Designing a minibinder against a PTS EIIB type-2 domain

A methionine on a surface helix is the landmark of this site on the PTS EIIB type-2 domain-containing protein from Bacillota. Around it lie other hydrophobic side chains, lysines, and loops with accessible backbone.

Target sequence: MAIKKIMAACGSGIGSSLIIRMNVEKTLKAMGRDDIEVFHSTTSDAQKGAADAFVVGKDLEDFVDGLDNVITLDNIVSKQEIETKLKELFDRIGEHYEEN

Starting binder, 83 residues: SNEKDLEEAKDLAELFITAREVGGASRRTMRQLVDALLKYIDNDELVNEAMAELFPEESKKEQKRKAKDLKKNVKEELKKLNQ

In the starting design, binder helix 1 lay against target L18, I19 and M22 and formed salt bridges with K26 and K79. The following loop and helix 2 met target S16 and the loop from D74 to V77. All structures and effects of edits described here were computed, not measured.

Variant 1. Next to the starting design, the S26→Q variant was predicted to bind worse. In the binder's loop after helix 1, glutamine kept the hydrogen bonds to target S16 but lost serine's contact with target S12. The backbone hydrogen bond from binder G24 to target G15 also disappeared, suggesting that the longer side chain shifted the loop.

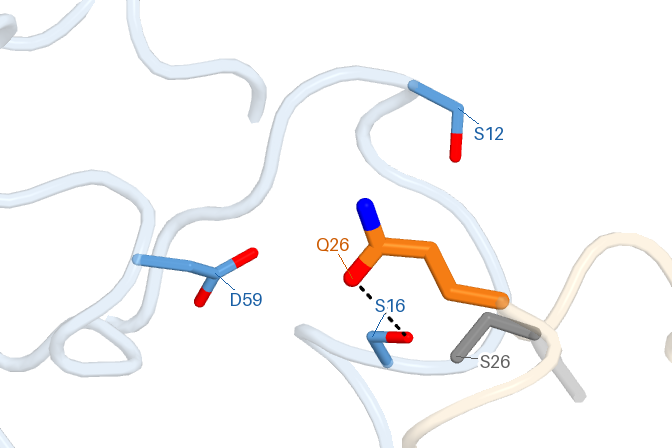
S26→Q near target S12, S16 and D59, with the old side chain gray, the new one orange and target residues blue. The close-ups each come from a single predicted structure, whose polar contacts are dashed; only those that persist from model to model count as bonds in the text.

Variant 2. Judged against the starting design, L33→I improved predicted binding. This helix 2 position traded contact with target V77 for I19, while binder L15 gained target N23 and V77. Isoleucine's branching may have seated the helices better, despite lost contacts with target G15 and K79. This became the current lead.

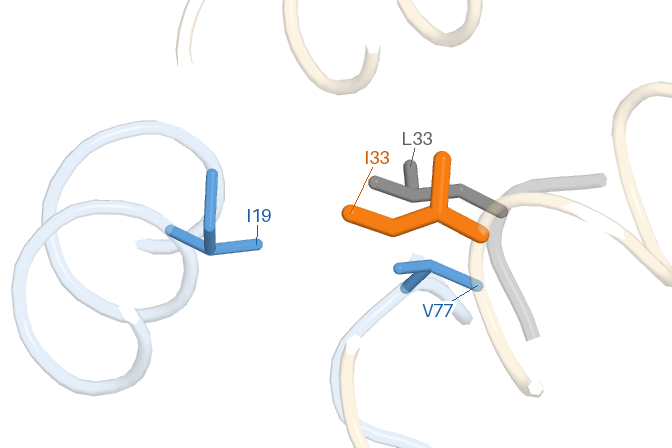
L33→I with target I19 and V77.

Variant 3. A36→G was a downgrade to modelled binding. The helix 2 alanine had only grazed target V77, and glycine made no lasting contact. Glycine's flexibility may also have weakened the helix.

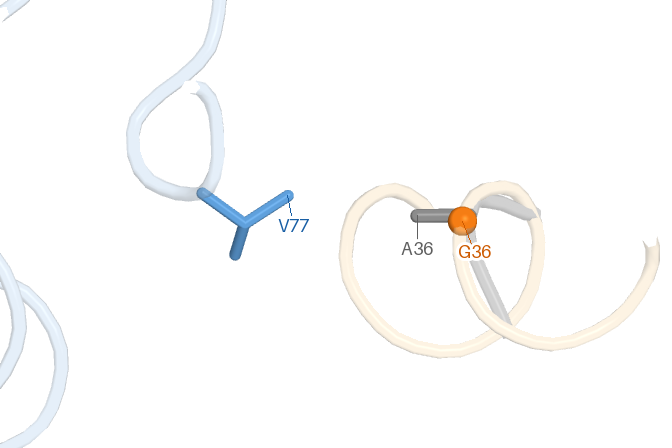
A36→G beside target V77.

Variant 4. With L12→A, predicted binding deteriorated sharply versus the current lead. Leucine on helix 1 had rested against target V77, which alanine did not reach. Binder contacts with target G15 and I19 and a hydrogen bond to S16 also went, so leucine's bulk probably helped position the wider interface.

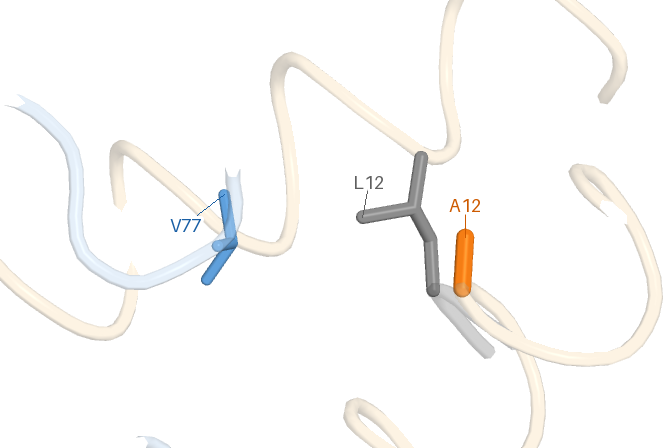
L12→A beside target V77.

Variant 5. For Q32→G, computed affinity was far lower than the current lead's. From helix 2, glutamine had hydrogen-bonded to the backbone of target D74 and I76 and lain against N75. Glycine merely brushed V77. Losing an amide that gripped the target's loop was the likely cost.

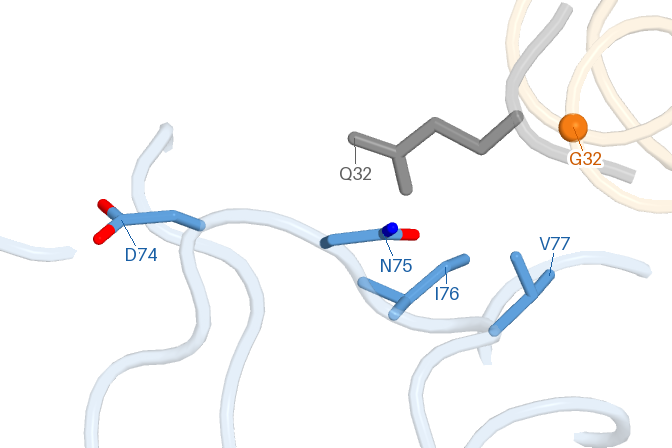
Q32→G with target D74, N75, I76 and V77.

Variant 6. E14→F was predicted to be unfavorable for binding. Phenylalanine preserved this helix 1 position's contact with target M22 but gave up the salt bridge to K26. An aromatic ring apparently could not make up for the charge pair.

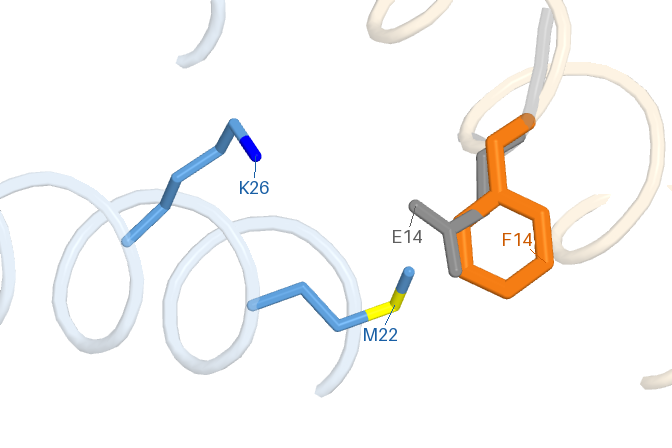
E14→F with target M22 and K26.

Variant 7. The N48→D variant was expected to bind about as well as the current lead. Neither residue at this helix 3 position engaged the target steadily, which probably left the added charge with little to do. The edit was not kept.

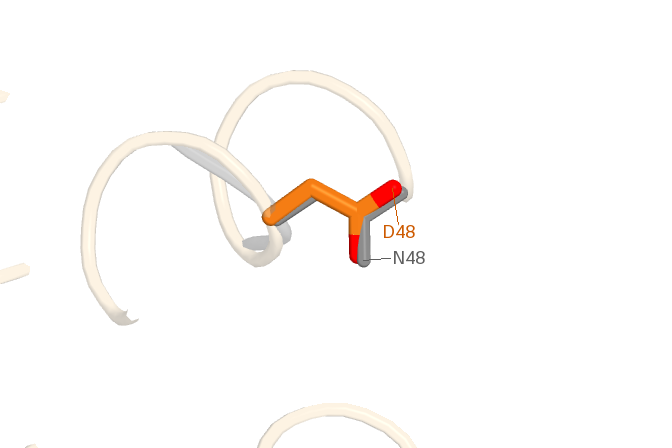
N48→D, with no target residue near enough to draw.

Variant 8. Judged against the current lead, T18→M greatly diminished predicted binding. Threonine on helix 1 had touched target L18 and M22, whereas methionine retained only M22. A long, flexible chain seemed to fit this space less well than a compact, branched one.

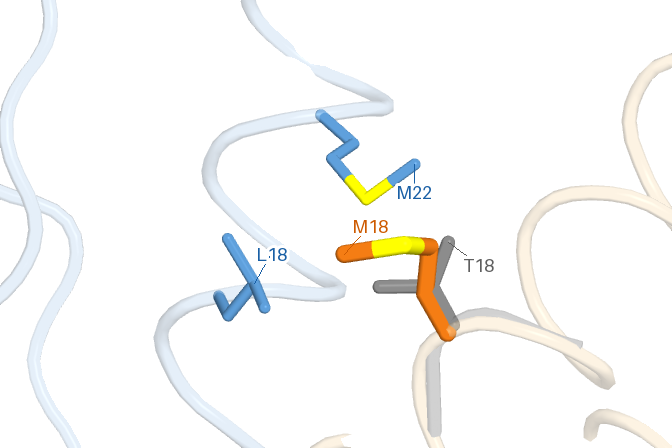
T18→M with target L18 and M22.

Variant 9. L15→Q was an upgrade to modelled binding. Leucine on helix 1 had contacted target I19, M22, N23 and V77. Glutamine let go of V77, stayed against I19 and M22, and hydrogen-bonded to N23. Giving that target amide a polar partner plausibly explained the gain, and the edit joined the current lead.

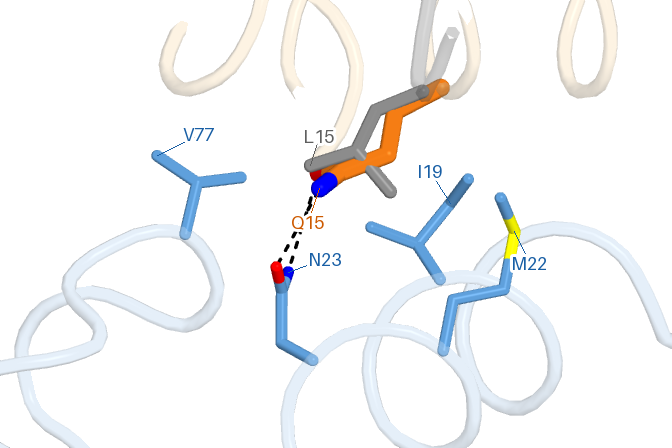
L15→Q among target I19, M22, N23 and V77.

Variant 10. With T18→V, predicted binding held steady. Valine, similar in shape to threonine, maintained contact with target L18 and M22. Taken with the methionine result, this suggested that shape mattered more than the hydroxyl. The current lead kept threonine.

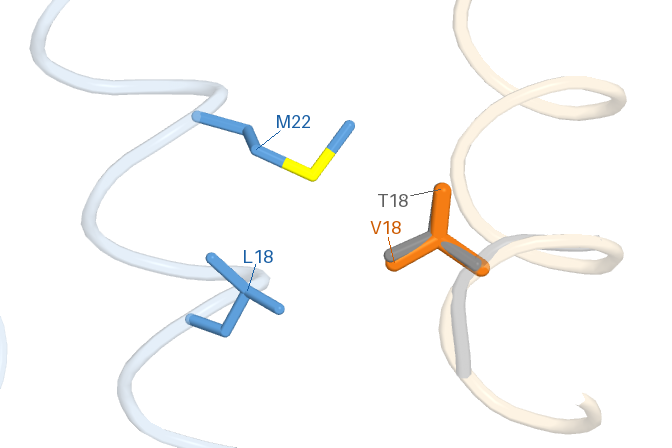
T18→V with target L18 and M22.

Variant 11. For R28→E, computed affinity was lower. Arginine on helix 2 had formed a salt bridge with target D59 and a hydrogen bond to the backbone of D74. Glutamate lost both, and its negative charge was probably unwelcome near these acidic residues.

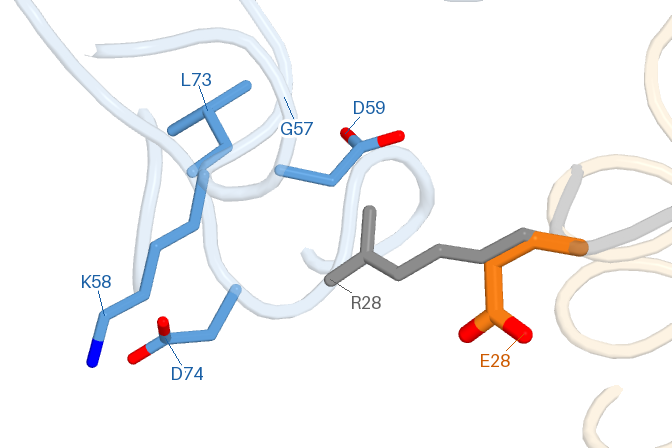
R28→E with target G57, K58, D59, L73 and D74.

Variant 12. E57→K had essentially no predicted effect on binding. This charge reversal sat in a binder loop that made no persistent target contact before or after. It was not carried forward.

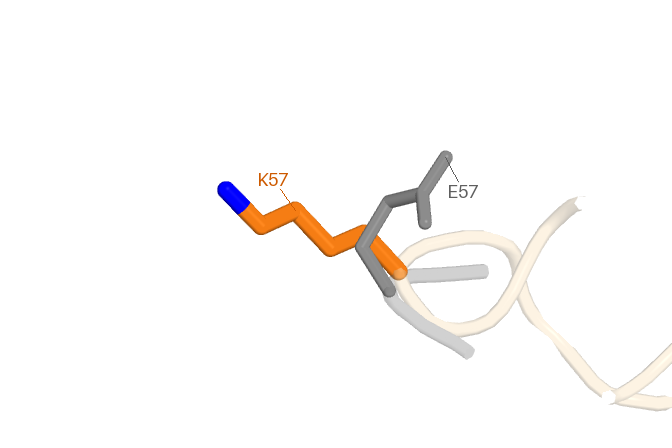
E57→K, with no target residue near enough to draw.

Variant 13. Next to the current lead, the E8→Q variant was predicted to bind about equally well. Glutamate on helix 1 had only skimmed target K79, and glutamine lightly touched V77 and K79, so there was apparently little to lose. Glutamate stayed.

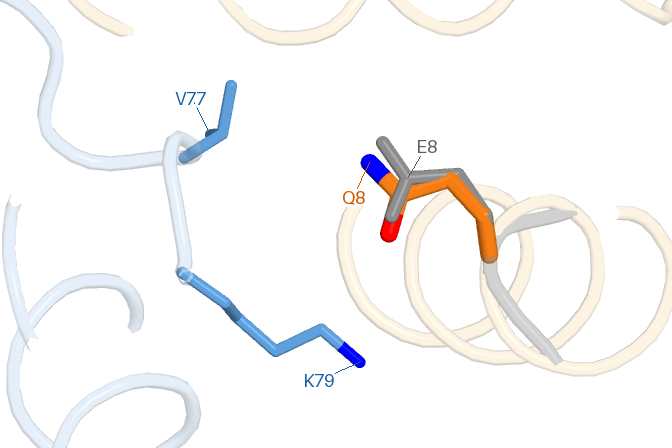
E8→Q with target V77 and K79.

Variant 14. Together, L12→F and V22→M greatly diminished predicted binding. On helix 1, phenylalanine still met target V77, and methionine added target L18 to valine's contact with I14. However, binder D11 lost its packing against target K26, as did binder Q15 against target M22. Extra bulk may have displaced the helix, though neither edit could be blamed alone.

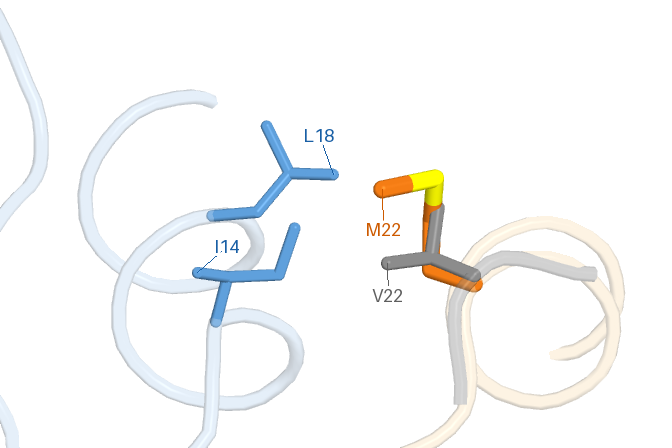
V22→M with target I14 and L18.

Variant 15. The pair E14→Q and A19→I was a downgrade to modelled binding. On helix 1, glutamine kept target M22 but lost the K26 salt bridge, as phenylalanine had. Isoleucine added target G15 to alanine's contact with target I19, while binder S26 lost its backbone hydrogen bond to target S16. Lost charge, crowding or both could have been responsible.

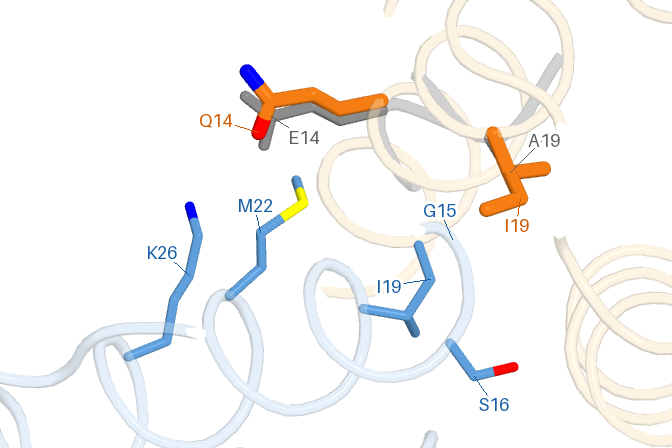
E14→Q and A19→I with target G15, S16, I19, M22 and K26.

Variant 16. With E8→D and Q15→N, predicted binding improved over the current lead. Aspartate turned a glancing contact with target K79 into a salt bridge. Asparagine gave up target M22 but retained I19 and the hydrogen bond to N23. The shorter side chains may have aligned better with their partners, though their contributions were not separated. Both edits were carried forward.

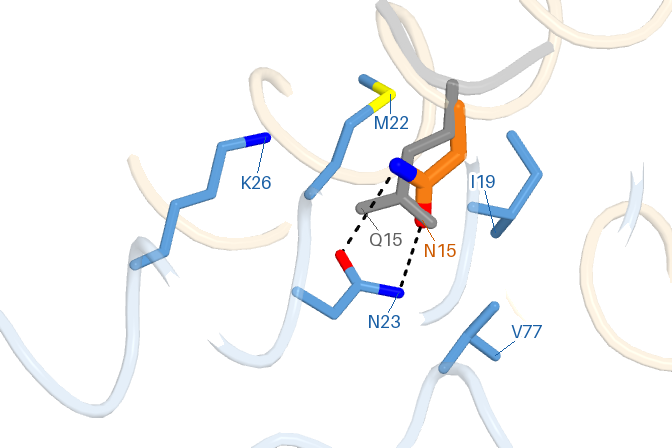
Q15→N among target I19, M22, N23, K26 and V77.

Variant 17. For N15→L, computed affinity was far lower than the current lead's. The restored leucine touched target I19, M22, N23 and V77 but could not hydrogen-bond to N23, and binder T18 and A19 lost contact with target I19. As in variant 9, a polar partner for N23 appeared to be worth more than broader hydrophobic contact.

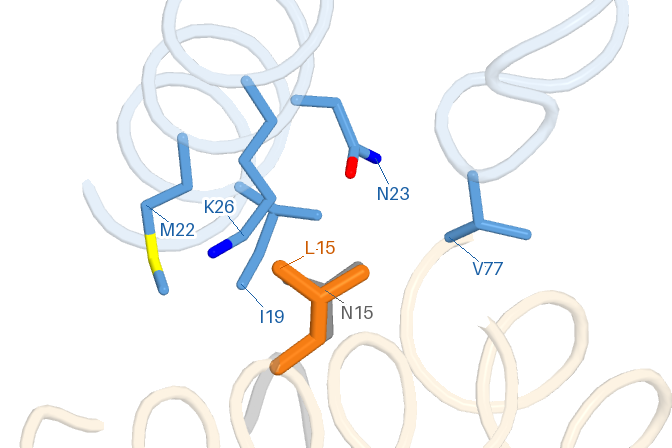
N15→L among target I19, M22, N23, K26 and V77.

Variant 18. L12→I was predicted to be roughly neutral for binding. Isoleucine preserved the contact with target V77 that alanine had lost, consistent with a need for a medium-sized hydrophobic side chain. Leucine was retained.

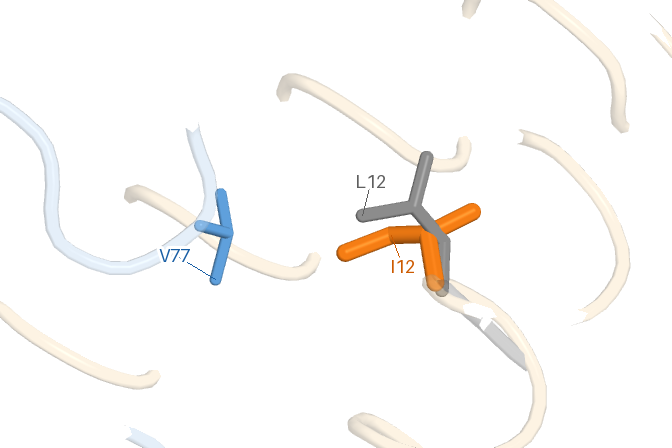
L12→I beside target V77.

The best design overall was variant 16, which differed from the start by E8→D, L15→N and L33→I. It was predicted to bind far better than the starting design, and its interface was modelled with confidence.

Final binder: SNEKDLEDAKDLAENFITAREVGGASRRTMRQIVDALLKYIDNDELVNEAMAELFPEESKKEQKRKAKDLKKNVKEELKKLNQ

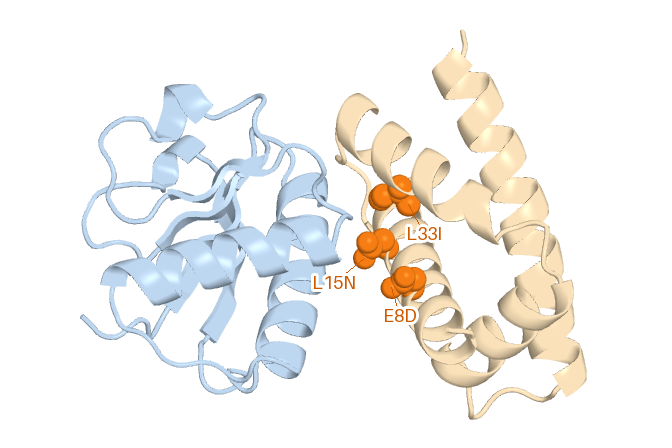
The whole final complex, with the target pale blue, the binder pale orange and side chains that differ from the start as orange spheres.

On binder helix 1, the predictions favored an amide at position 15 to hydrogen-bond with target N23, leucine or isoleucine at 12 against target V77, and compact threonine or valine at 18 against target L18 and M22. Acidic binder residues D8, D11 and E14 complemented target K26 and K79. Beyond that helix, the preferred residues were serine at 26 beside target S16, arginine at 28 for target D59, glutamine at 32 for the backbone of target D74 and I76, and isoleucine at 33 against target I19.

The predictions argued against glycine at binder positions 32 and 36, alanine at 12, leucine at 15, longer side chains at 18 and 26, and loss of the salt bridges at 14 and 28. Added bulk at 12, 19 and 22 also looked unpromising, although it was tried only in paired edits.